A phenylalanine on one helix of the target lay against a cluster of binder side chains, among them a tryptophan and another phenylalanine. Around it spread a largely helical site, hydrophobic in the middle and charged at the edges. The target was the 10 kDa anti-sigma factor from Gelderlandvirus, possibly a single domain of it, and the binder was a 118-residue nanobody. All structures and effects on binding came from a computer model's assessment of the interface, and none was measured.

Target sequence: MTKFEVAREVVTIASLLIKFGRDDIVDKRDNFIAFINETMSGDKNWKRLNQSNFRKIISDLTVEEKGMLVEEFNEGFEDVYRHLTMHTNK

Starting nanobody: QVQLVESGGGLVQPGGSLRLSCAASGFNFSSAWMTWVRQAPGKGPEWIAVITNFGESIRTDSTKGRFTISRDNAKNTLYLQMTSLKPEDTALYYCAKIIPGKYGKIYRGPGTQVTVSS

Folding the sequences together gives this model.
């Protein structure tokens, strides 16, 4: 999977958790990484995430890639992105 | 081709119980997130609960814990256990597969009618 494809799966999972009031899972990075890895455990192309590669996947998003995510997720992407960068930026 | 067929609906008295079933085919059920959605006359669709591919249930408090989503990956079947049924639970209940990367998009079956009435 490409870095962008991984980022898209991360955003998809986060948006669903937020939709159902489980932003508590998203906001604790270790918990969220574990949740993603369990969700993707049946996908042979999925490389397990850790703190280091999760951080790079989010930080390496280009302006173009963020634009594609905004197009797909609309206003939901800005809220998701805020959750995903909350601890990284502080 | 994705196919979802709900069953187990019917007429039930208030306080009663029903178990809805959904037979799934045409996709890898054990890798999919699944959901139950209901639609009452004159109302928009209401998402009841979501279950992950690994069996974690994520639900809203709208049913106040009366409904339990579950799955049997060996039988490719999704369930909704409904208890303490009330007239306001009267609706068409849909089994649905969540589409990754498409915000709020689902593949749903034709639904099964649940009617709660004296």
């Amino acid at each position: 999977m490409t870095k962008f494809e991984v980022a898209r799966e991360v955003v998809t999972i986060a948006s669903l958790l937020i939709k159902f009031g489980r932003d508590d899972i998203v906001d604790k990075r270790d918990n969220f990484i574990a949740f993603i890895n369990e969700t993707m455990s049946g996908d042979k192309n999925w490389k397990r995430l850790n703190q280091s590669n999760f951080r790079k996947i989010i930080s390496d998003l280009t302006v173009e890639e963020k634009g594609m995510l905004v197009e797909e997720f609309n206003e939901g992407f800005e809220d998701v992105y805020r959750h995903l960068t909350m601890h990284t930026n502080k | 081709q994705v196919q979802l067929v709900e069953s187990g609906g019917g007429l039930v008295q208030p306080g009663g119980s029903l178990r809805l079933s959904c037979a799934a085919s045409g996709f890898n059920f054990s890798s999919a997130w699944m959901t139950w959605v209901r639609q009452a006359p004159g109302k928009g669709p209401e998402w009841i609960a979501v279950i992950t591919n690994f069996g974690e249930s994520i639900r809203t408090d709208s049913t106040k814990g009366r409904f339990t989503i579950s799955r049997d990956n060996a039988k490719n079947t999704l369930y909704l256990q409904m208890t303490s049924l009330k007239p306001e639970d009267t609706a068409l209940y849909y089994c649905a597969k969540i589409i990754p990367g498409k915000y709020g998009k689902i593949y749903r079956g034709p639904g099964t009618q649940v009617t709660v009435s004296s």

Numbering ran sequentially along each chain, without an antibody scheme. At the start, the target's Phe35 met Trp33 from the binder's CDR1 loop and Thr52, Phe54 and Glu56 from CDR2. The target's Phe20 was covered by Val50 and Ile58 of CDR2 and by Trp47 and Thr60 of the framework. From CDR3, Ile98 reached the target's Leu16, and Tyr103 its Phe73.

The first candidate had threonine in place of Pro100 and glutamate in place of Tyr103, both in CDR3, and scored about level with the start. Proline had grazed the target's Glu9 and Thr12, while threonine grazed only Glu9. Glutamate found no steady partner to replace the tyrosine's packing against the target's Phe73. That aromatic contact seemed dispensable in this setting, but neither swap was kept.

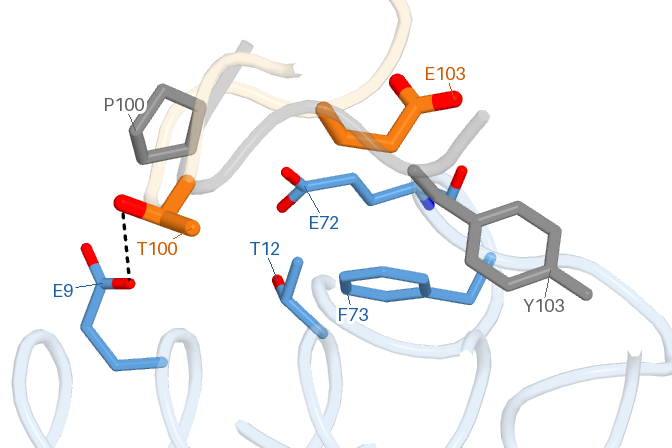
Threonine in place of Pro100 and glutamate in place of Tyr103 near the target's Glu9, Thr12 and Phe73, with the old binder laid onto the new pose, old side chains gray, new ones orange and target residues blue. The close-ups each come from a single predicted structure, whose polar contacts are dashed; the text counts only contacts that most of the models share.

With leucine in place of Pro100 and glycine in place of Lys102, the modelled interaction got stronger. Leucine lightly touched the target's Thr12 and Leu16, shifting this CDR3 position toward the hydrophobic part of the site. Glycine gave up the lysine's faint contact with the target's Glu72. A better nonpolar match or a more flexible loop could have been responsible, and the pair went forward as the best design so far.

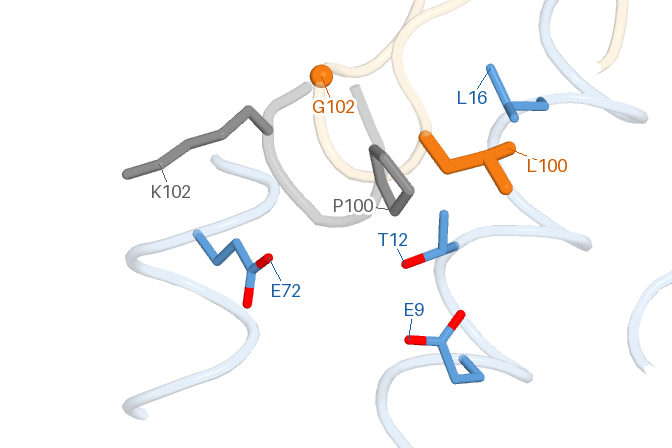
Leucine in place of Pro100 and glycine in place of Lys102, with the target's Glu9, Thr12, Leu16 and Glu72.

Leucine in place of Thr52 in CDR2, together with tryptophan in place of Ile98 in CDR3, was predicted to weaken binding greatly. Threonine had rested against the target's Phe35 and isoleucine against its Leu16, but the model could not place the new candidate reliably. Both replacements were larger, so crowding was a plausible cause. Neither was retained.

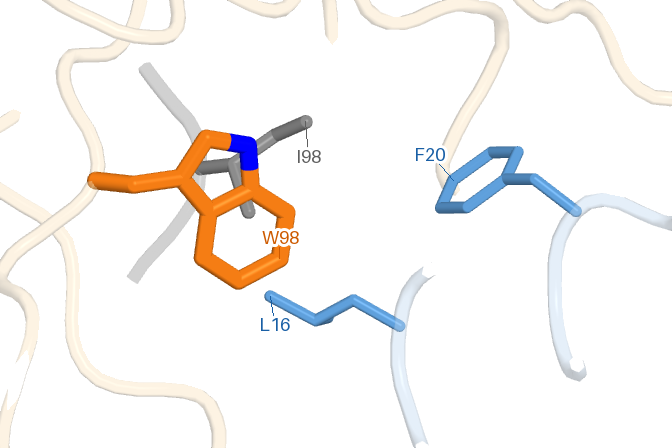
Tryptophan in place of Ile98, beside the target's Leu16 and Phe20.

Tyrosine in place of Ser57 in CDR2 and phenylalanine in place of Leu100 in CDR3 left the prediction essentially unchanged. Like serine, tyrosine only skimmed the target's Arg22. Phenylalanine sat more firmly on the target's Thr12 and Leu16 than leucine had, while the binder's Thr60 came away from the target's Phe20. Position 100 apparently had room for a nonpolar ring, but with no net gain the swaps were set aside.

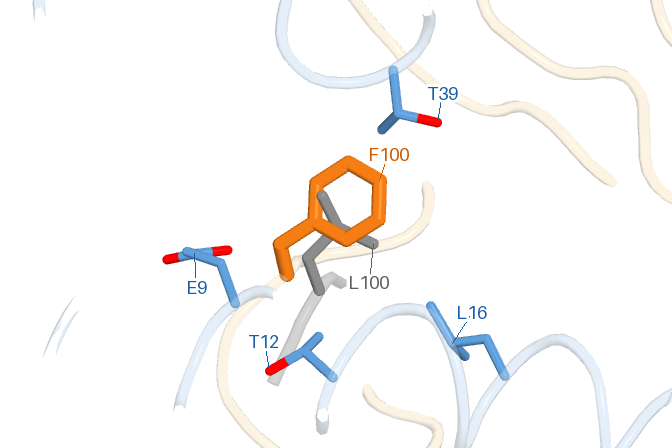
Phenylalanine in place of Leu100, among the target's Glu9, Thr12, Leu16 and Thr39.

A single CDR3 swap, asparagine in place of Gly101, scored above the best design so far. Glycine had brushed the target's Thr12, and asparagine extended that light contact to Glu9 and Glu72. The binder's Tyr103 settled back against the target's Phe73, although its Thr60 lost the target's Phe20. A neutral amide may have suited this polar edge, or replacing glycine may have steadied the loop. Asn101 was carried forward.

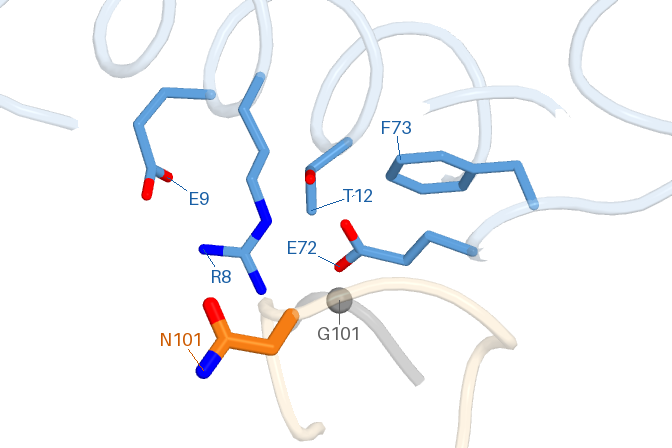
Asparagine in place of Gly101, with the target's Arg8, Glu9, Thr12, Glu72 and Phe73.

The next candidate carried glutamine in place of Trp33 in CDR1 and arginine in place of Gly104 in CDR3, and was far less likely to bind, by the model. Tryptophan had spanned the target's Ile13, Leu16, Leu17, Phe35 and Thr39, while glycine lay at the edge of its Leu16 and Lys19. No dependable complex emerged. Glutamine probably could not cover so broad a nonpolar patch, and arginine may have brought bulk and like charge too near the lysine. Both were dropped.

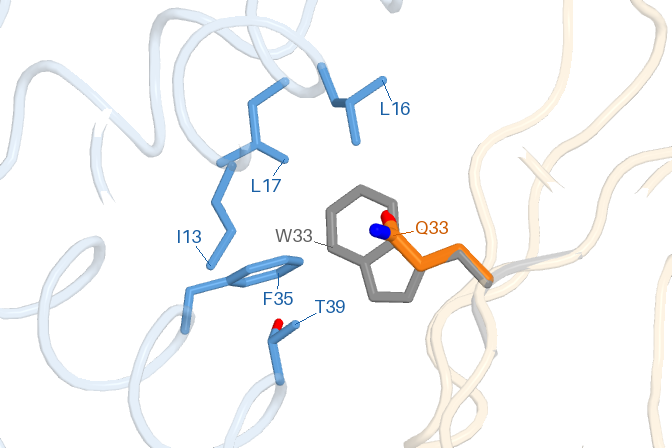
Glutamine in place of Trp33, laid onto the earlier pose beside the target's Ile13, Leu16, Leu17, Phe35 and Thr39.

For lysine in place of Phe54 and leucine in place of Ile58, both in CDR2, the predicted effect was strongly negative. Phenylalanine had lain across the target's Phe35, Glu38 and Thr39, and isoleucine against its Phe20 and Arg22. The binder's position now became uncertain, and the candidate was discarded. Trading a ring for a charged chain was the more drastic change, though this pair alone could not assign the blame.

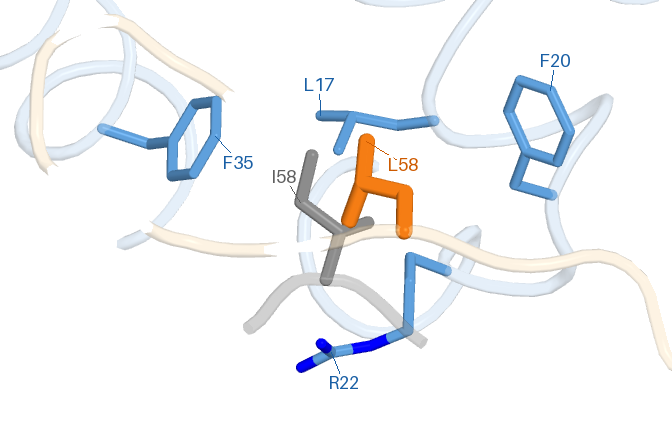
Leucine in place of Ile58, near the target's Leu17, Phe20, Arg22 and Phe35.

Serine in place of Leu100 with tyrosine in place of Asn101 scored far below the best design so far. In that design, the CDR3 leucine leaned on the target's Leu16, and the asparagine just reached its Glu9, Thr12 and Glu72. The candidate had no trustworthy docking and was not kept. Serine removed nonpolar surface, and tyrosine may have been too large for the polar edge.

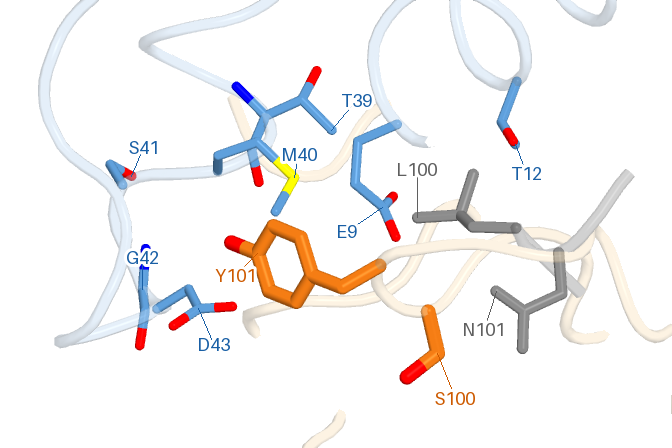
Serine in place of Leu100 and tyrosine in place of Asn101, laid onto the earlier pose near the target's Glu9, Thr12 and Thr39 through Asp43.

In CDR2, isoleucine in place of Phe54 and glutamate in place of Ile58 made the modelled interaction much weaker. The model no longer settled on a binding arrangement. Isoleucine, although hydrophobic, lacked the flat face that had covered the target's Phe35, Glu38 and Thr39. Glutamate might have paired with the target's Arg22, but would also have put a charge against its Phe20. Neither swap went forward.

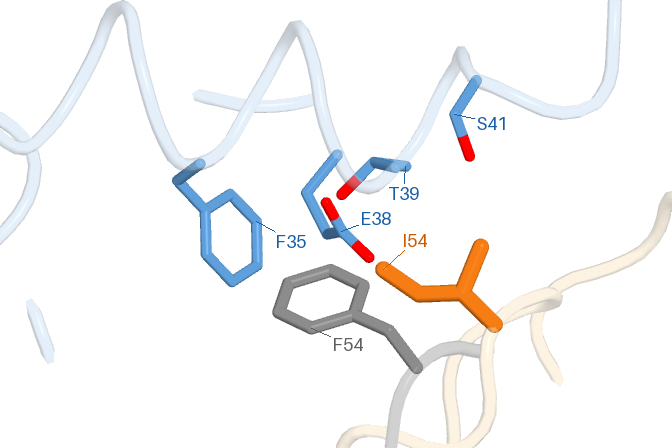
Isoleucine in place of Phe54, with the target's Phe35, Glu38, Thr39 and Ser41.

Isoleucine in place of Val50 and leucine in place of Ile58, again in CDR2, were predicted to strengthen binding greatly. With its extra carbon, Ile50 kept the target's Phe20 and also reached Leu16. The binder's Leu58 likewise held the target's Phe20, while exchanging Arg22 for the nonpolar Leu17. Elsewhere, the binder's Trp47 gained the target's Leu16, its Tyr103 met the target's Arg8, and its Lys105 formed a salt bridge with the target's Glu72. Small changes of shape seemed to have improved the hydrophobic fit, though neither swap could be credited alone. This became the best design so far.

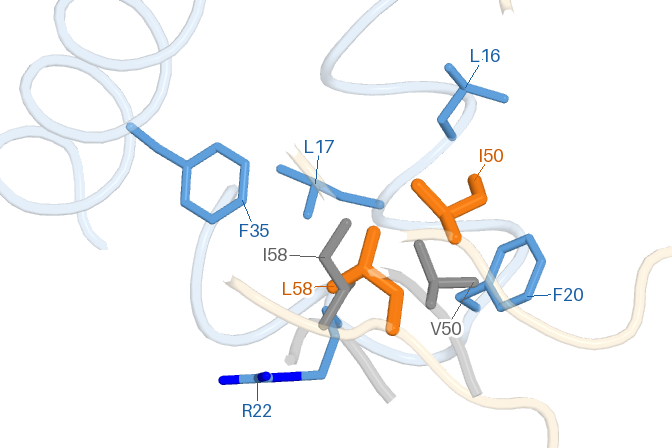
Isoleucine in place of Val50 and leucine in place of Ile58, with the target's Leu16, Leu17, Phe20, Arg22 and Phe35.

With leucine in place of Trp33 in CDR1 and glutamine in place of Leu58 in CDR2, the model judged binding far less likely. Tryptophan had covered the target's Ile13, Leu16, Phe35 and Thr39 and hydrogen-bonded to that threonine, which a leucine side chain could not do. Glutamine introduced a polar group where the target presented Leu17 and Phe20. Either change could have explained why no convincing complex formed, and both were rejected.

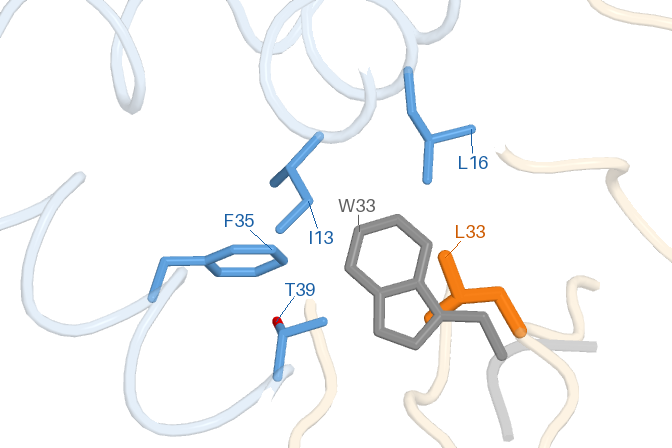
Leucine in place of Trp33, facing the target's Ile13, Leu16, Phe35 and Thr39.

Asparagine in place of Phe54 and phenylalanine in place of Glu56, both in CDR2, had a negative predicted effect. Asparagine lost the target's Phe35 and only grazed Glu38 and Thr39. The new phenylalanine lay against the target's Ile25 and Phe35, at the cost of the glutamate's salt bridge to Arg22. The binder's Thr52 also left the target's Phe35, and its Asn53 traded a hydrogen bond to the target's Glu38 backbone for one to Thr39. A ring further along the loop apparently did not repay these losses, so the earlier residues stayed.

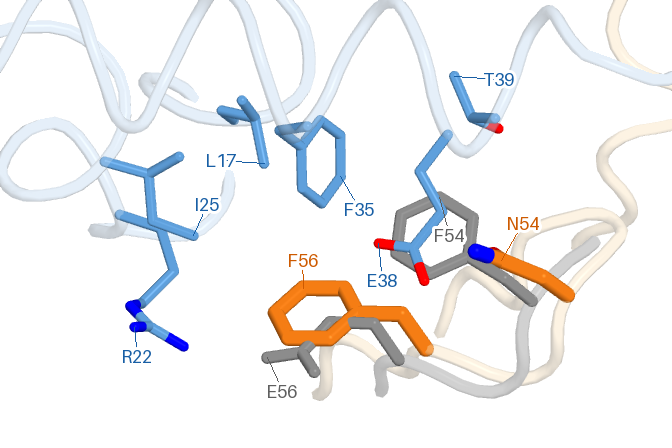
Asparagine in place of Phe54 and phenylalanine in place of Glu56, with the target's Arg22, Ile25, Phe35, Glu38 and Thr39.

Histidine in place of Leu100, on its own, scored far below the best design so far. Leucine had loosely touched the target's Glu9, Thr12, Ile13, Leu16 and Thr39, and histidine kept only the polar members of that set. Further along CDR3, Asn101 gained a backbone hydrogen bond to the target's Glu9, but the target's Glu72 lost both the packing of the binder's Tyr103 and the salt bridge from its Lys105. Leucine was retained, its light nonpolar contacts perhaps helping to position the whole loop.

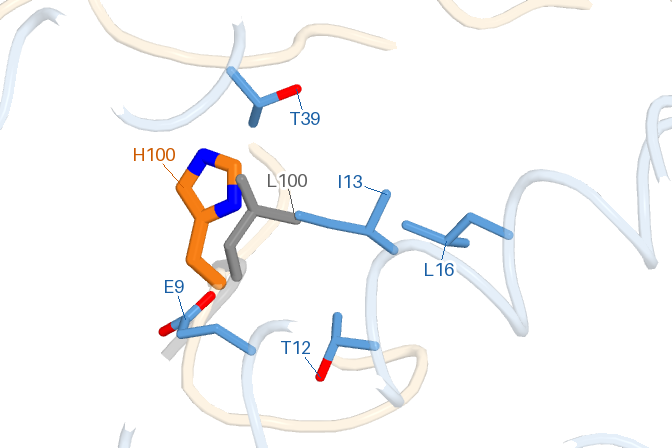
Histidine in place of Leu100, among the target's Glu9, Thr12, Ile13, Leu16 and Thr39.

Valine in place of Thr52 and aspartate in place of Asn53 sharply weakened the modelled interaction. The CDR2 threonine had touched the target's Phe35, and the asparagine had hydrogen-bonded to the backbone of its Glu38 and Thr39. Although both swaps roughly preserved shape, the binder could not be positioned with confidence. Aspartate lacked the amide's hydrogen-bond donor and may have been repelled by the target's Glu38, while valine removed a possibly useful hydroxyl. The pair was dropped.

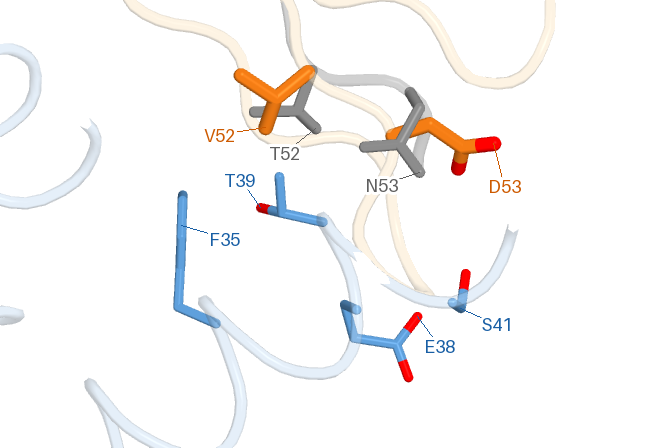
Valine in place of Thr52 and aspartate in place of Asn53, laid onto the earlier pose by the target's Phe35, Glu38, Thr39 and Ser41.

A candidate with lysine in place of Leu58 in CDR2 and asparagine in place of Lys105 in CDR3 was much less likely to bind, by the model. Its placement was unresolved. Lysine would have carried charge onto the target's Leu17 and Phe20, where leucine had nestled, and neutral asparagine could not maintain the salt bridge to the target's Glu72. The possible costs could not be separated, and neither swap was kept.

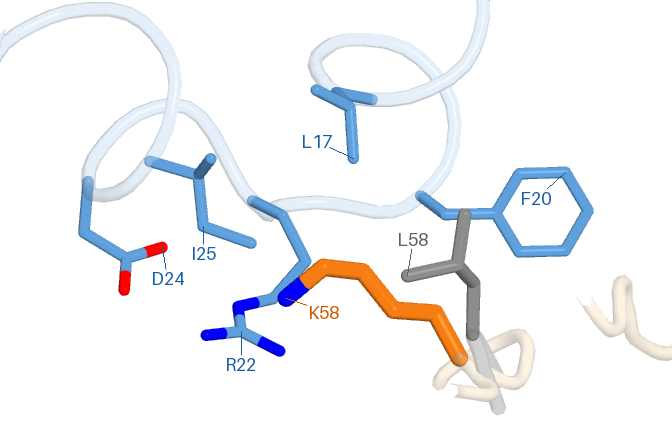
Lysine in place of Leu58, laid onto the earlier pose near the target's Leu17, Phe20, Arg22, Asp24 and Ile25.

Arginine in place of Phe54 in CDR2, paired with phenylalanine in place of Asn101 in CDR3, had a large negative predicted effect. The swaps removed the ring lying on the target's Phe35, Glu38 and Thr39 and added one where asparagine had skimmed its charged Arg8 and Glu9. Each was a plausible mismatch, but the modelled complex was too uncertain to show new contacts. The best design so far stood.

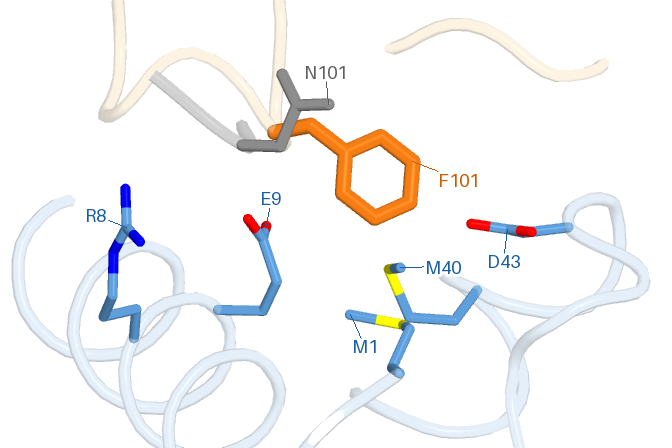
Phenylalanine in place of Asn101, with the target's Met1, Arg8, Glu9, Met40 and Asp43.

Lysine in place of Phe54, this time alone, was predicted to weaken binding severely. No reliable binding arrangement remained, even though the target's Glu38 offered an opposite charge. The ring's packing across the target's Phe35, Glu38 and Thr39 was presumably worth more than any such pairing. This swap could therefore have accounted for the earlier loss when it accompanied leucine at position 58. The binder kept Phe54.

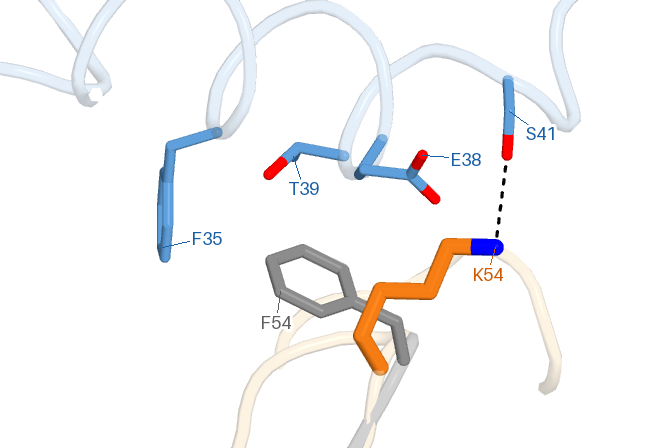
Lysine in place of Phe54, beside the target's Phe35, Glu38, Thr39 and Ser41.

Glycine in place of Asn101 and arginine in place of Lys105, both in CDR3, scored below the best design so far. Glycine made a backbone hydrogen bond to the target's Arg8, where asparagine had only brushed Arg8 and Glu9. Arginine preserved the positive charge, yet lost the salt bridge to the target's Glu72 and found no lasting partner. Side-chain geometry or a looser loop may have undone that pairing, and the swaps were not adopted.

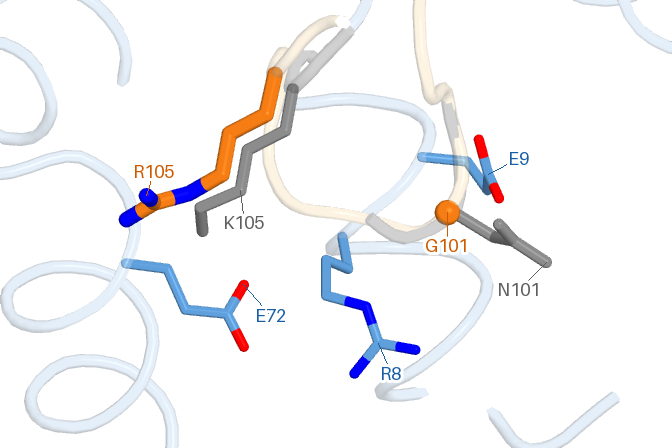
Glycine in place of Asn101 and arginine in place of Lys105, with the target's Arg8, Glu9 and Glu72.

The best design overall had isoleucine in place of Val50, leucine in place of Ile58, leucine in place of Pro100, asparagine in place of Gly101 and glycine in place of Lys102. It scored far above the start, and its interface was predicted with confidence.

Final nanobody: QVQLVESGGGLVQPGGSLRLSCAASGFNFSSAWMTWVRQAPGKGPEWIAIITNFGESLRTDSTKGRFTISRDNAKNTLYLQMTSLKPEDTALYYCAKIILNGYGKIYRGPGTQVTVSS

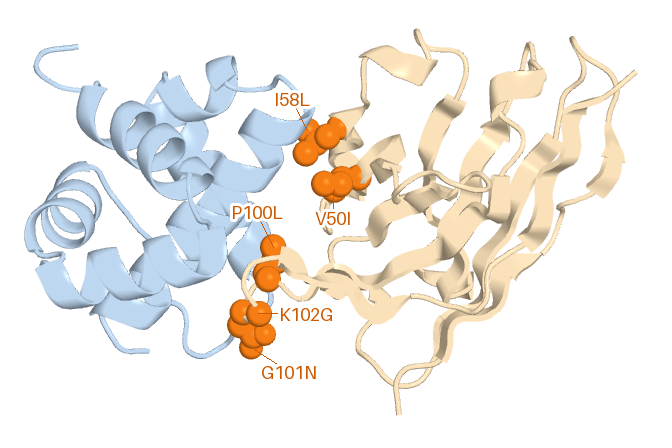
The whole final complex, with the target pale blue, the binder pale orange and the side chains that differ from the start as orange spheres.

The predictions favored a close hydrophobic fit over the target's Leu16, Leu17, Phe20 and Phe35. On the binder, that meant the aromatic faces of Trp33 and Phe54 around the target's Phe35, and aliphatic Ile50 and Leu58, flanked by Trp47 and Thr60, around its Phe20. Binder position 100 did best with nonpolar leucine or phenylalanine, and position 101 with asparagine. At the rim, the favored binder kept a small Thr52, an Asn53 amide bonded to the target's backbone and Tyr103 against the target's Phe73, with salt bridges from Glu56 to the target's Arg22 and from Lys105 to the target's Glu72.

The clearest things to avoid in the binder, by the model, were lysine at position 54 and histidine at 100, each tested alone. Paired swaps also argued, less directly, against shrinking Trp33, putting polar or charged side chains at 58, adding bulk at 52 and 98, placing an acid at 53 or a ring at 101, and giving up either salt bridge.